Researcher: The target is a TfoX N-terminal domain-containing protein from Micrococcales, possibly just one domain of it: MTEPDPAELFEDVVEALTAQGARSGRMMGRPMLSIGGRMLACLDDGVLGVRLGAGSAEHTAALALPDSALFSPGRSRRQFRDWVALAPTAGEHWVPYAEAALRRLTA

The starting binder is an antibody Fv: VH: EVQLVESGGDLVKPGGSLKLSCAASGFTFSSYFMSWVRQTPDKRLEWVATIDNDGDNKYYPDSVKGRFTISRDNAKNTLYLQMSSLKSEDSAMYYCARISDSFAFYFDYWGQGTLVTVSA VL: DIVMTQSPSSLTVTAGEKVTMSCTSSQSLLSLMFGEEALTWYQQKPGQPPKVLIYWADFRASGVPDRFTGSGSGTDFTLTISSVQAEDLAVYYCQNSINYSSTFGGGTKLELK

Here is the predicted structure of the unmutated complex.
Amino acid sequence: MTEPDPAELFEDVVEALTAQGARSGRMMGRPMLSIGGRMLACLDDGVLGVRLGAGSAEHTAALALPDSALFSPGRSRRQFRDWVALAPTAGEHWVPYAEAALRRLTA
Amino acid sequence: EVQLVESGGDLVKPGGSLKLSCAASGFTFSSYFMSWVRQTPDKRLEWVATIDNDGDNKYYPDSVKGRFTISRDNAKNTLYLQMSSLKSEDSAMYYCARISDSFAFYFDYWGQGTLVTVSA
Amino acid sequence: DIVMTQSPSSLTVTAGEKVTMSCTSSQSLLSLMFGEEALTWYQQKPGQPPKVLIYWADFRASGVPDRFTGSGSGTDFTLTISSVQAEDLAVYYCQNSINYSSTFGGGTKLELK
């Protein structure tokens, strides 16, 4: 089984989230989604970073997925506590968690 | 090993022009935003210019806007700063700097600098 | 432009002492885009270019000893050296790193007695 293409998975995230009012763009060359000037998700080095908020049920559940971790943008080792990195092998989870991030930032 | 090597610093008269170069190696140059940062004789640091990874967007503080132009040649791994209408206030050590890819706009690698002196 | 102010401008201390220096910004450095504090500290030793010491306010760059600690939020930030060593003789600069328009503090020069 070939690994899913992260760029194609992210296109599905963009379609779903822009339909709900998110804006797509780039930050330092990386595709991203934002709402109200706040980034909710980005594609970085083949993983989806999603802003779920430390302490939320969605954050805990996302971290339990295979190959997930706290998100570290770029080549930095600094993990963003509120953010989870999702692997392409968890691609079916990308849209639902991006939607959770959107709900959290618009609540 | 990331290396940034500046060149082109010189003594120039007020109103003159000068072009600085920075040769980059040890990283994928076209993936990074690049900057020039200068240090004046009183040791203050001043950001001078930033260019995005493709060269499509360029940013300057008001102090140099309209007089300085940042550019890059990704095929040659080289960053440039074209300076014109130089003033004595532009005298400084000019550093080539790489902006980190960590979403913060800090300079994770600096060159050794090239000295520009503007005096009559 | 965001104005960065450092204090004190210089410190003279004995090796082994704890040193604290401050950096204040005219506007909050909390990046609403990321929810993180976009403040960077640099160390510049004599005759060398600046070197990143701490970024995102409190995260040490690779190879930086754990005696260096960054802290603070909003507009008020602190760099602490828990036990100053001879090799820490340098000027320390803070930098607003929230967007492409960078501004630096005036520096704190650390000298040893």
């Amino acid at each position: 089984m070939t690994e899913p293409d992260p760029a194609e998975l992210f296109e599905d995230v963009v379609e779903a989230l822009t339909a709900q009012g998110a804006r797509s763009g780039r930050m330092m060359g990386r595709p991203m989604l934002s709402i109200g000037g706040r980034m909710l998700a980005c594609l970085d080095d083949g993983v989806l970073g999603v802003r779920l908020g430390a302490g939320s049920a969605e954050h805990t559940a996302a971290l339990a997925l295979p190959d997930s971790a706290l998100f570290s943008p770029g080549r930095s080792r600094r993990q963003f506590r509120d953010w989870v990195a999702l692997a392409p092998t968890a691609g079916e989870h990308w849209v639902p968690y991006a939607e959770a991030a959107l709900r959290r930032l618009t609540a | 090993e990331v290396q940034l090597v500046e060149s082109g610093g010189d003594l120039v008269k007020p109103g003159g022009s000068l072009k600085l170069s920075c040769a980059a190696s040890g990283f994928t140059f076209s993936s990074y935003f690049m900057s020039w940062v200068r240090q004046t004789p009183d040791k203050r640091l001043e950001w001078v210019a930033t260019i995005d990874n493709d060269g499509d967007n360029k940013y300057y503080p008001d102090s140099v806007k309209g007089r300085f132009t940042i550019s890059r040649d990704n095929a040659k791994n080289t960053l440039y700063l074209q300076m014109s209408s130089l003033k004595s206030e532009d005298s400084a050590m000019y550093y080539c700097a790489r902006i980190s890819d960590s979403f913060a706009f800090y300079f994770d690698y600096w060159g050794q600098g090239t000295l520009v002196t503007v005096s009559a | 432009d965001i104005v960065m102010t450092q204090s004190p401008s210089s410190l003279t201390v004995t090796a082994g002492e704890k040193v604290t220096m401050s950096c204040t910004s005219s506007q909050s450095l909390l990046s609403l885009m990321f929810g993180e504090e976009a403040l960077t500290w640099y160390q510049q030793k004599p005759g060398q270019p600046p070197k990143v010491l701490i970024y995102w306010a409190d995260f040490r760059a690779s190879g930086v000893p754990d005696r260096f600690t960054g802290s603070g939020s909003g507009t008020d930030f602190t760099l602490t050296i828990s036990s100053v060593q001879a090799e820490d003789l340098a000027v320390y600069y803070c930098q607003n790193s929230i967007n492409y328009s960078s501004t630096f503090g005036g520096g704190t020069k650390l000298e040893l007695k």

How does it sit?

Modeller: The structures are modeled, so every binding effect is a prediction, not a measurement. Numbering runs sequentially along each chain. Heavy-chain (HC) and light-chain (LC) residues are the binder's, and all others are the target's.

HC Phe103 lies against a largely nonpolar patch including Met27, Met28, Cys42 and Pro73, while HC Asp101 forms salt bridges with Arg30 and Arg75. CDR-L1 meets the strand at Met39, and CDR-L2 lies along the loop carrying Arg77, Arg78 and Phe80.

Researcher: What does LC Leu32 to Ile do in CDR-L1?

Modeller: Computed binding is about level. A backbone hydrogen bond to Arg51 gives way to contact with Arg38, perhaps an even trade. The baseline, our best design so far, stays.

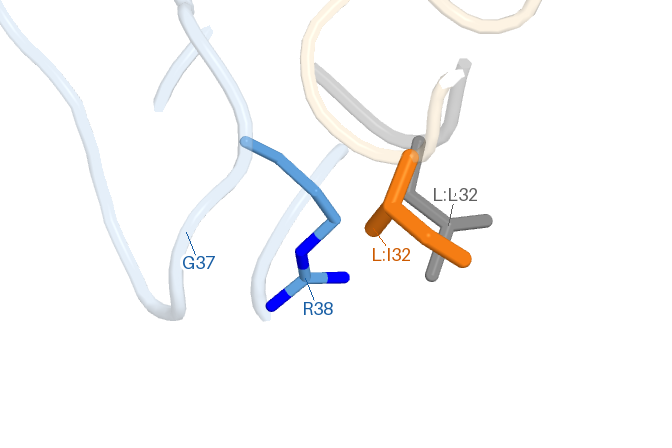
LC Leu32 to Ile near Gly37 and Arg38, with the old side chain gray, the new one orange and target residues blue. Throughout, dashed lines are the polar contacts of just the one model drawn; the text goes by what most predictions agree on, which may be fewer bonds.

Researcher: And LC Met33 to Leu, next door?

Modeller: That is a predicted loss, so Met stays. Leu keeps Arg38 and Met39 and adds Met27, but loses Gly37 and the backbone hydrogen bond with Met39. Neighboring LC Phe34 shifts from Met27 to Trp83, suggesting that branched Leu fits awkwardly in this version of the loop.

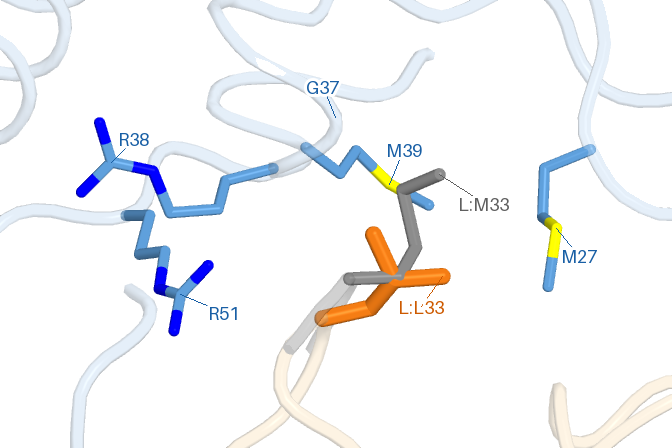
LC Met33 to Leu, with Met27, Gly37, Arg38 and Met39.

Researcher: What about LC Phe34 to Val?

Modeller: Computed binding goes up, making this the baseline. Phe touches Met27, Met39 and Phe80, and Val only Phe80. However, HC Phe103 now reaches Met39 and Phe80, so the smaller residue may make room for it. The gain comes despite HC Phe103 leaving Met28 and HC Asp101 losing its Arg30 salt bridge.

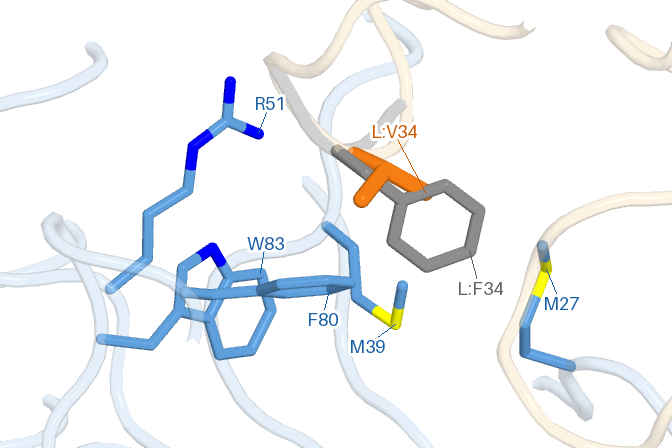
LC Phe34 to Val, with Met27, Met39 and Phe80.

Researcher: How does HC Phe103 to Ser fare in CDR-H3?

Modeller: It is far less likely to bind, by the model, and is dropped. No reliable pose emerges. Small, polar Ser presumably cannot fill the space the ring occupies among Met27, Met39, Cys42, Phe71, Pro73 and Phe80.

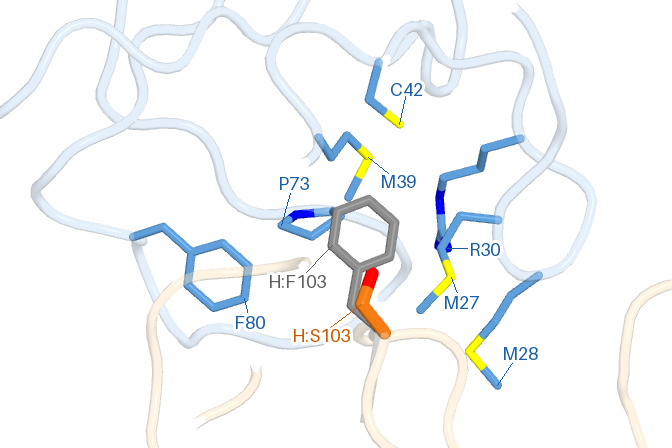
HC Phe103 to Ser, with Met27, Met39, Cys42 and Pro73.

Researcher: Suppose we combine HC Ser100 to Gly, HC Ala104 to Pro and LC Glu36 to Ala?

Modeller: The predicted loss is large, and none is kept. The variant has no dependable placement. Both original HC residues only graze Met28, whereas LC Glu36 pairs with Arg78 and touches Phe80. Losing that charge could matter, as could reshaping CDR-H3 with Gly and Pro, but the effects cannot be separated.

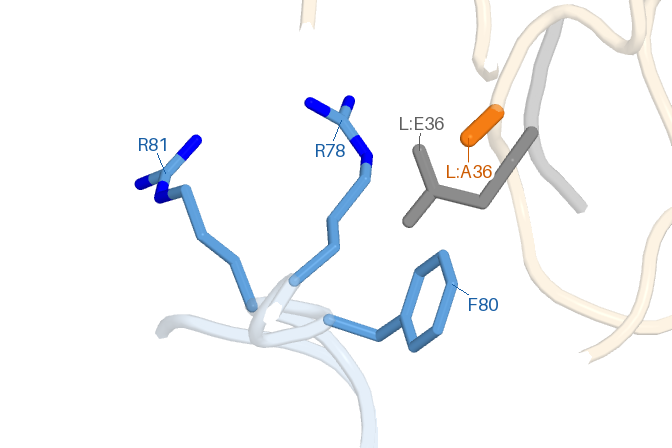
LC Glu36 to Ala, with Arg78, Phe80 and Arg81.

Researcher: What does LC Leu32 to Ile do now that LC Val34 is present?

Modeller: Again the score hardly moves, and the baseline stands. The same exchange of the Arg51 bond for Arg38 contact appears.

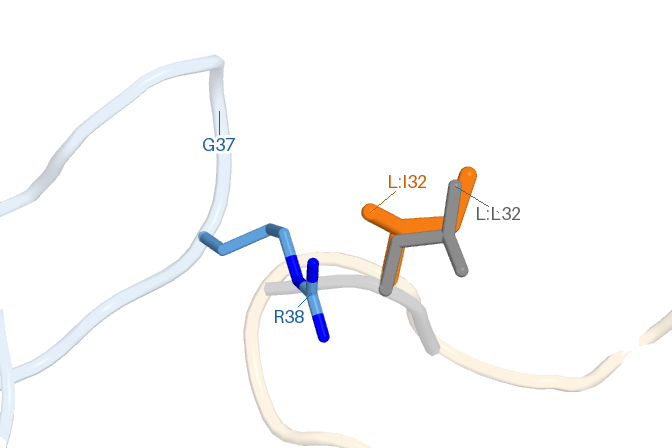
LC Leu32 to Ile, with Gly37 and Arg38.

Researcher: And that replacement together with HC Ser102 to Asn and HC Ala104 to Gly?

Modeller: This variant is expected to be a stronger binder, and all three carry forward. Where Ser only brushes the target, the longer Asn rests against Pro73 and Ser76, hydrogen-bonding to the latter. HC Gly104, like Ala, skims Met28. LC Ile32 meets Arg38, and LC Tyr55 gains contact with Arg78. Since LC Ile32 alone is neutral, the HC pair seems the likelier source, though neither member is isolated.

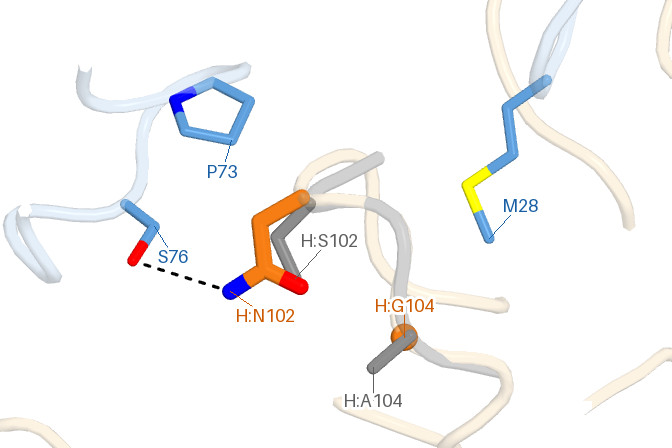
HC Ser102 to Asn and HC Ala104 to Gly, with Met28, Pro73 and Ser76.

Researcher: What comes of HC Phe105 to Tyr?

Modeller: Predicted binding is essentially unchanged, so Phe remains. Either ring leans on Met28, and the hydroxyl finds no evident target partner. LC Ile32 picks up the Arg51 bond without apparent benefit.

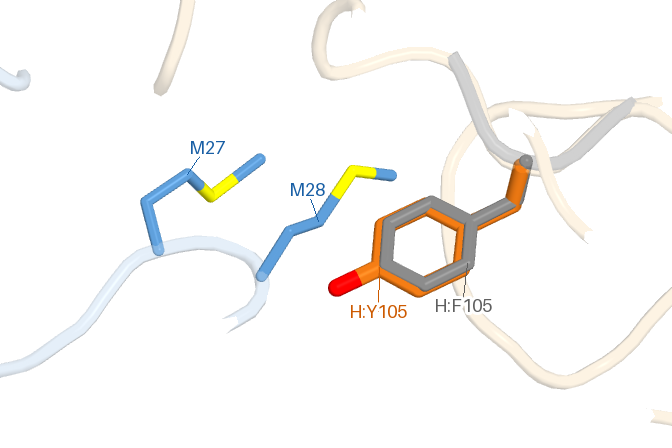
HC Phe105 to Tyr, with Met27 and Met28.

Researcher: And LC Val34 to Thr?

Modeller: It is inferior by the score, and Val stays. Both touch Phe80, and LC Ile32 gains the Arg51 bond, so the contacts do not explain it. Thr has nearly Val's shape, but its hydroxyl may suit these nonpolar surroundings poorly.

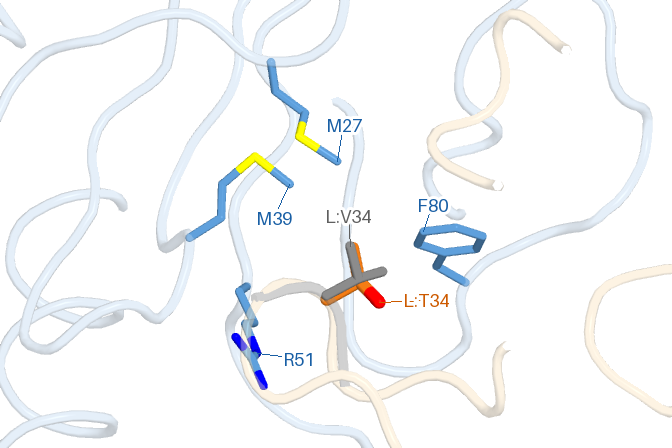
LC Val34 to Thr, with Met27, Met39 and Phe80.

Researcher: How about HC Asp101 to Ser, HC Phe105 to Arg and LC Met33 to Phe together?

Modeller: Computed binding goes down sharply, leaving the baseline intact. HC Ser101 keeps the Arg30 backbone bond but hydrogen-bonds to the backbone of Gly74 instead of Arg75. HC Arg105 gives up Met28 and scarcely reaches Met27. LC Phe33 retains its backbone bonds, trading Gly37 for Met32. HC Asn102 and LC Tyr55 both lose their bonds to Ser76. Making the binder more positive beside an arginine-rich surface may hurt, but no single replacement can be blamed.

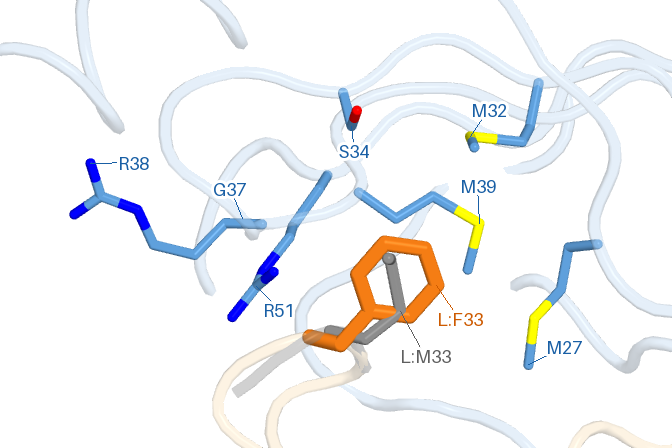
LC Met33 to Phe, with Met27, Met32, Arg38 and Met39.

Researcher: What about HC Asp101 to Pro by itself?

Modeller: The model expects a weaker binder, so Asp stays. Pro preserves the Arg30 backbone bond and Gly74 contact, but its side chain cannot hydrogen-bond. The bond to the Arg75 backbone disappears, as does the one between HC Asn102 and Ser76, probably loosening the hold on this target loop.

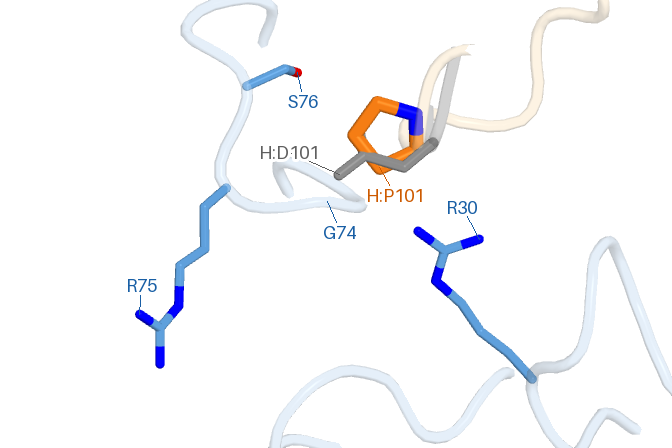
HC Asp101 to Pro, with Arg30, Gly74, Arg75 and Ser76.

Researcher: And LC Val34 to Leu?

Modeller: That brings a large predicted loss and is discarded. Leu contacts Met39 instead of Phe80, while HC Phe103 loses both and returns to Met28. As with the original Phe, a larger side chain here seems to compete with that ring for space.

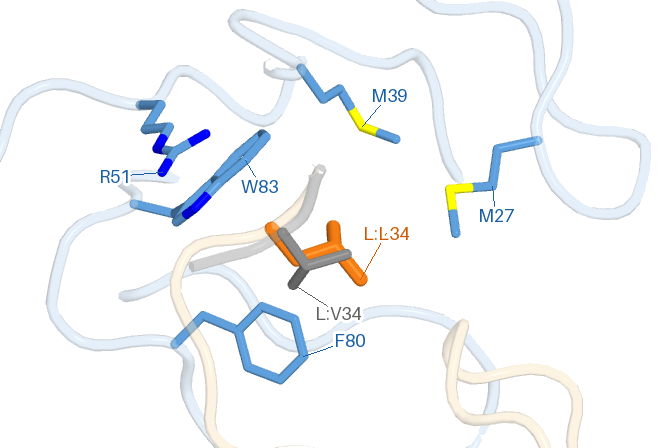
LC Val34 to Leu, with Met27, Met39 and Phe80.

Researcher: In CDR-L2, what does LC Phe59 to Leu do?

Modeller: It is far inferior by the score, so Phe is retained. The ring spans Arg77 and Arg78, while Leu reaches only Arg78. A flat aromatic face suits arginine, and it may steady the whole loop, since contacts with Pro73, Ser76 and Phe80 are also lost.

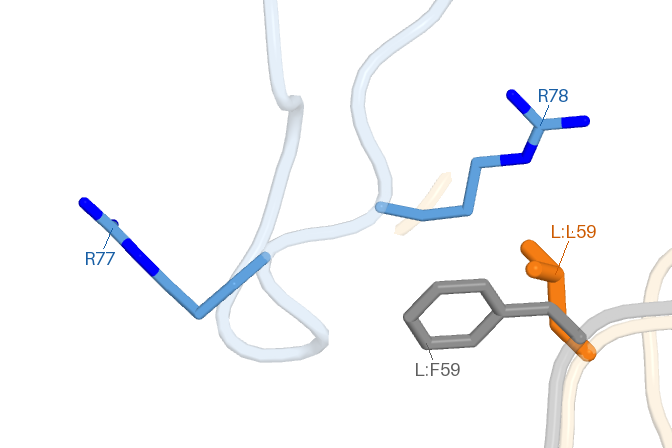
LC Phe59 to Leu, with Arg77 and Arg78.

Researcher: How does LC Met33 to Leu fare on the current baseline?

Modeller: Here it is a predicted gain and becomes the baseline. Leu sheds Gly37 and Arg38 but holds Met27 and Met39, this time keeping both backbone bonds. LC Ile32 and LC Val34 add backbone bonds to Arg51 and Trp83, and HC Phe103 exchanges Phe71 and Phe80 for Met28. The smaller neighbor at LC 34 may let Leu settle, although other positions have also changed since the earlier variant.

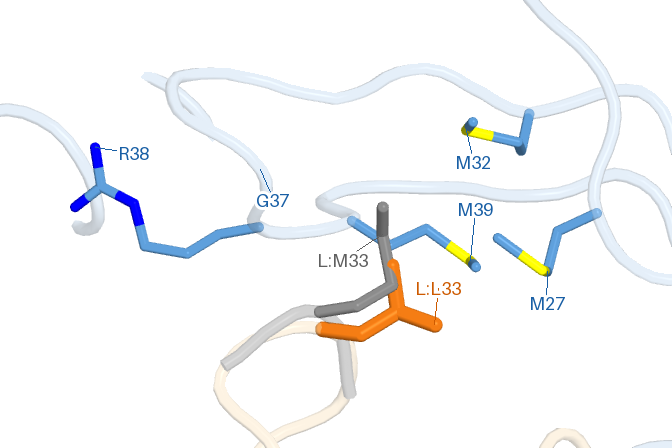
LC Met33 to Leu, with Met27, Gly37, Arg38 and Met39.

Researcher: And LC Asp58 to Tyr, in CDR-L2?

Modeller: Computed binding goes down a long way, and Asp stays. Its salt bridge with Arg78 vanishes, Tyr finds no lasting contact, and LC Trp56 loses its backbone bond to Arg78. The negative charge probably helps hold that arginine in place.

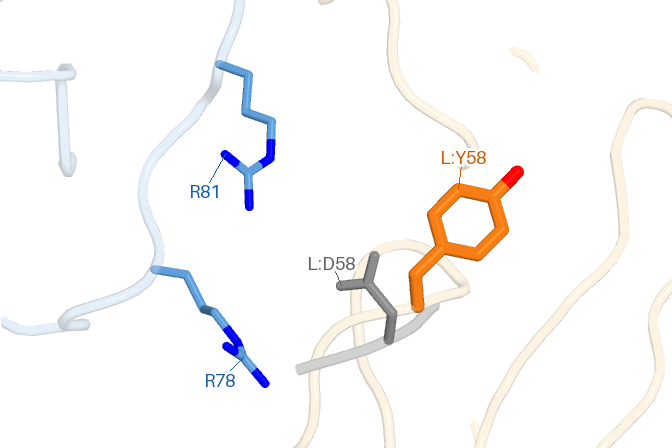
LC Asp58 to Tyr, with Arg78 and Arg81.

Researcher: Which design is best overall?

Modeller: The one with HC Asn102, HC Gly104, LC Ile32, LC Leu33 and LC Val34. It has a confidently modeled interface and is expected to be a far stronger binder than the start: VH: EVQLVESGGDLVKPGGSLKLSCAASGFTFSSYFMSWVRQTPDKRLEWVATIDNDGDNKYYPDSVKGRFTISRDNAKNTLYLQMSSLKSEDSAMYYCARISDNFGFYFDYWGQGTLVTVSA VL: DIVMTQSPSSLTVTAGEKVTMSCTSSQSLLSILVGEEALTWYQQKPGQPPKVLIYWADFRASGVPDRFTGSGSGTDFTLTISSVQAEDLAVYYCQNSINYSSTFGGGTKLELK

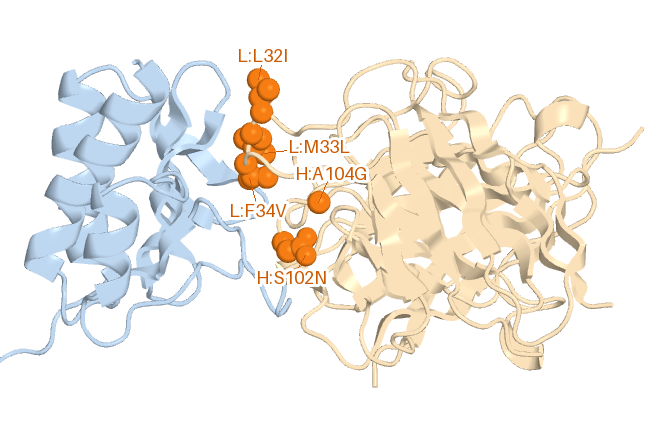
The final complex, with the target pale blue, the binder pale orange and side chains that differ from the start as orange spheres.

Researcher: So what does this target want from a binder?

Modeller: The predictions favor an aromatic ring at HC 103 against the methionine-rich patch, with small, nonpolar Val at LC 34. In that setting, Leu suits LC 33, its backbone bonded to Met39 and Arg51. Along the target's arginine-rich loop, they favor Asp at HC 101 and LC 58 and Phe at LC 59. HC Asn102 with HC Gly104, and LC Glu36, are supported only by combined variants. LC 32 accepts Leu or Ile, and HC 105 Phe or Tyr.

They argue against bulk or polarity at LC 34, a small polar residue at HC 103, and removing the acid or ring that meets Arg78 from CDR-L2.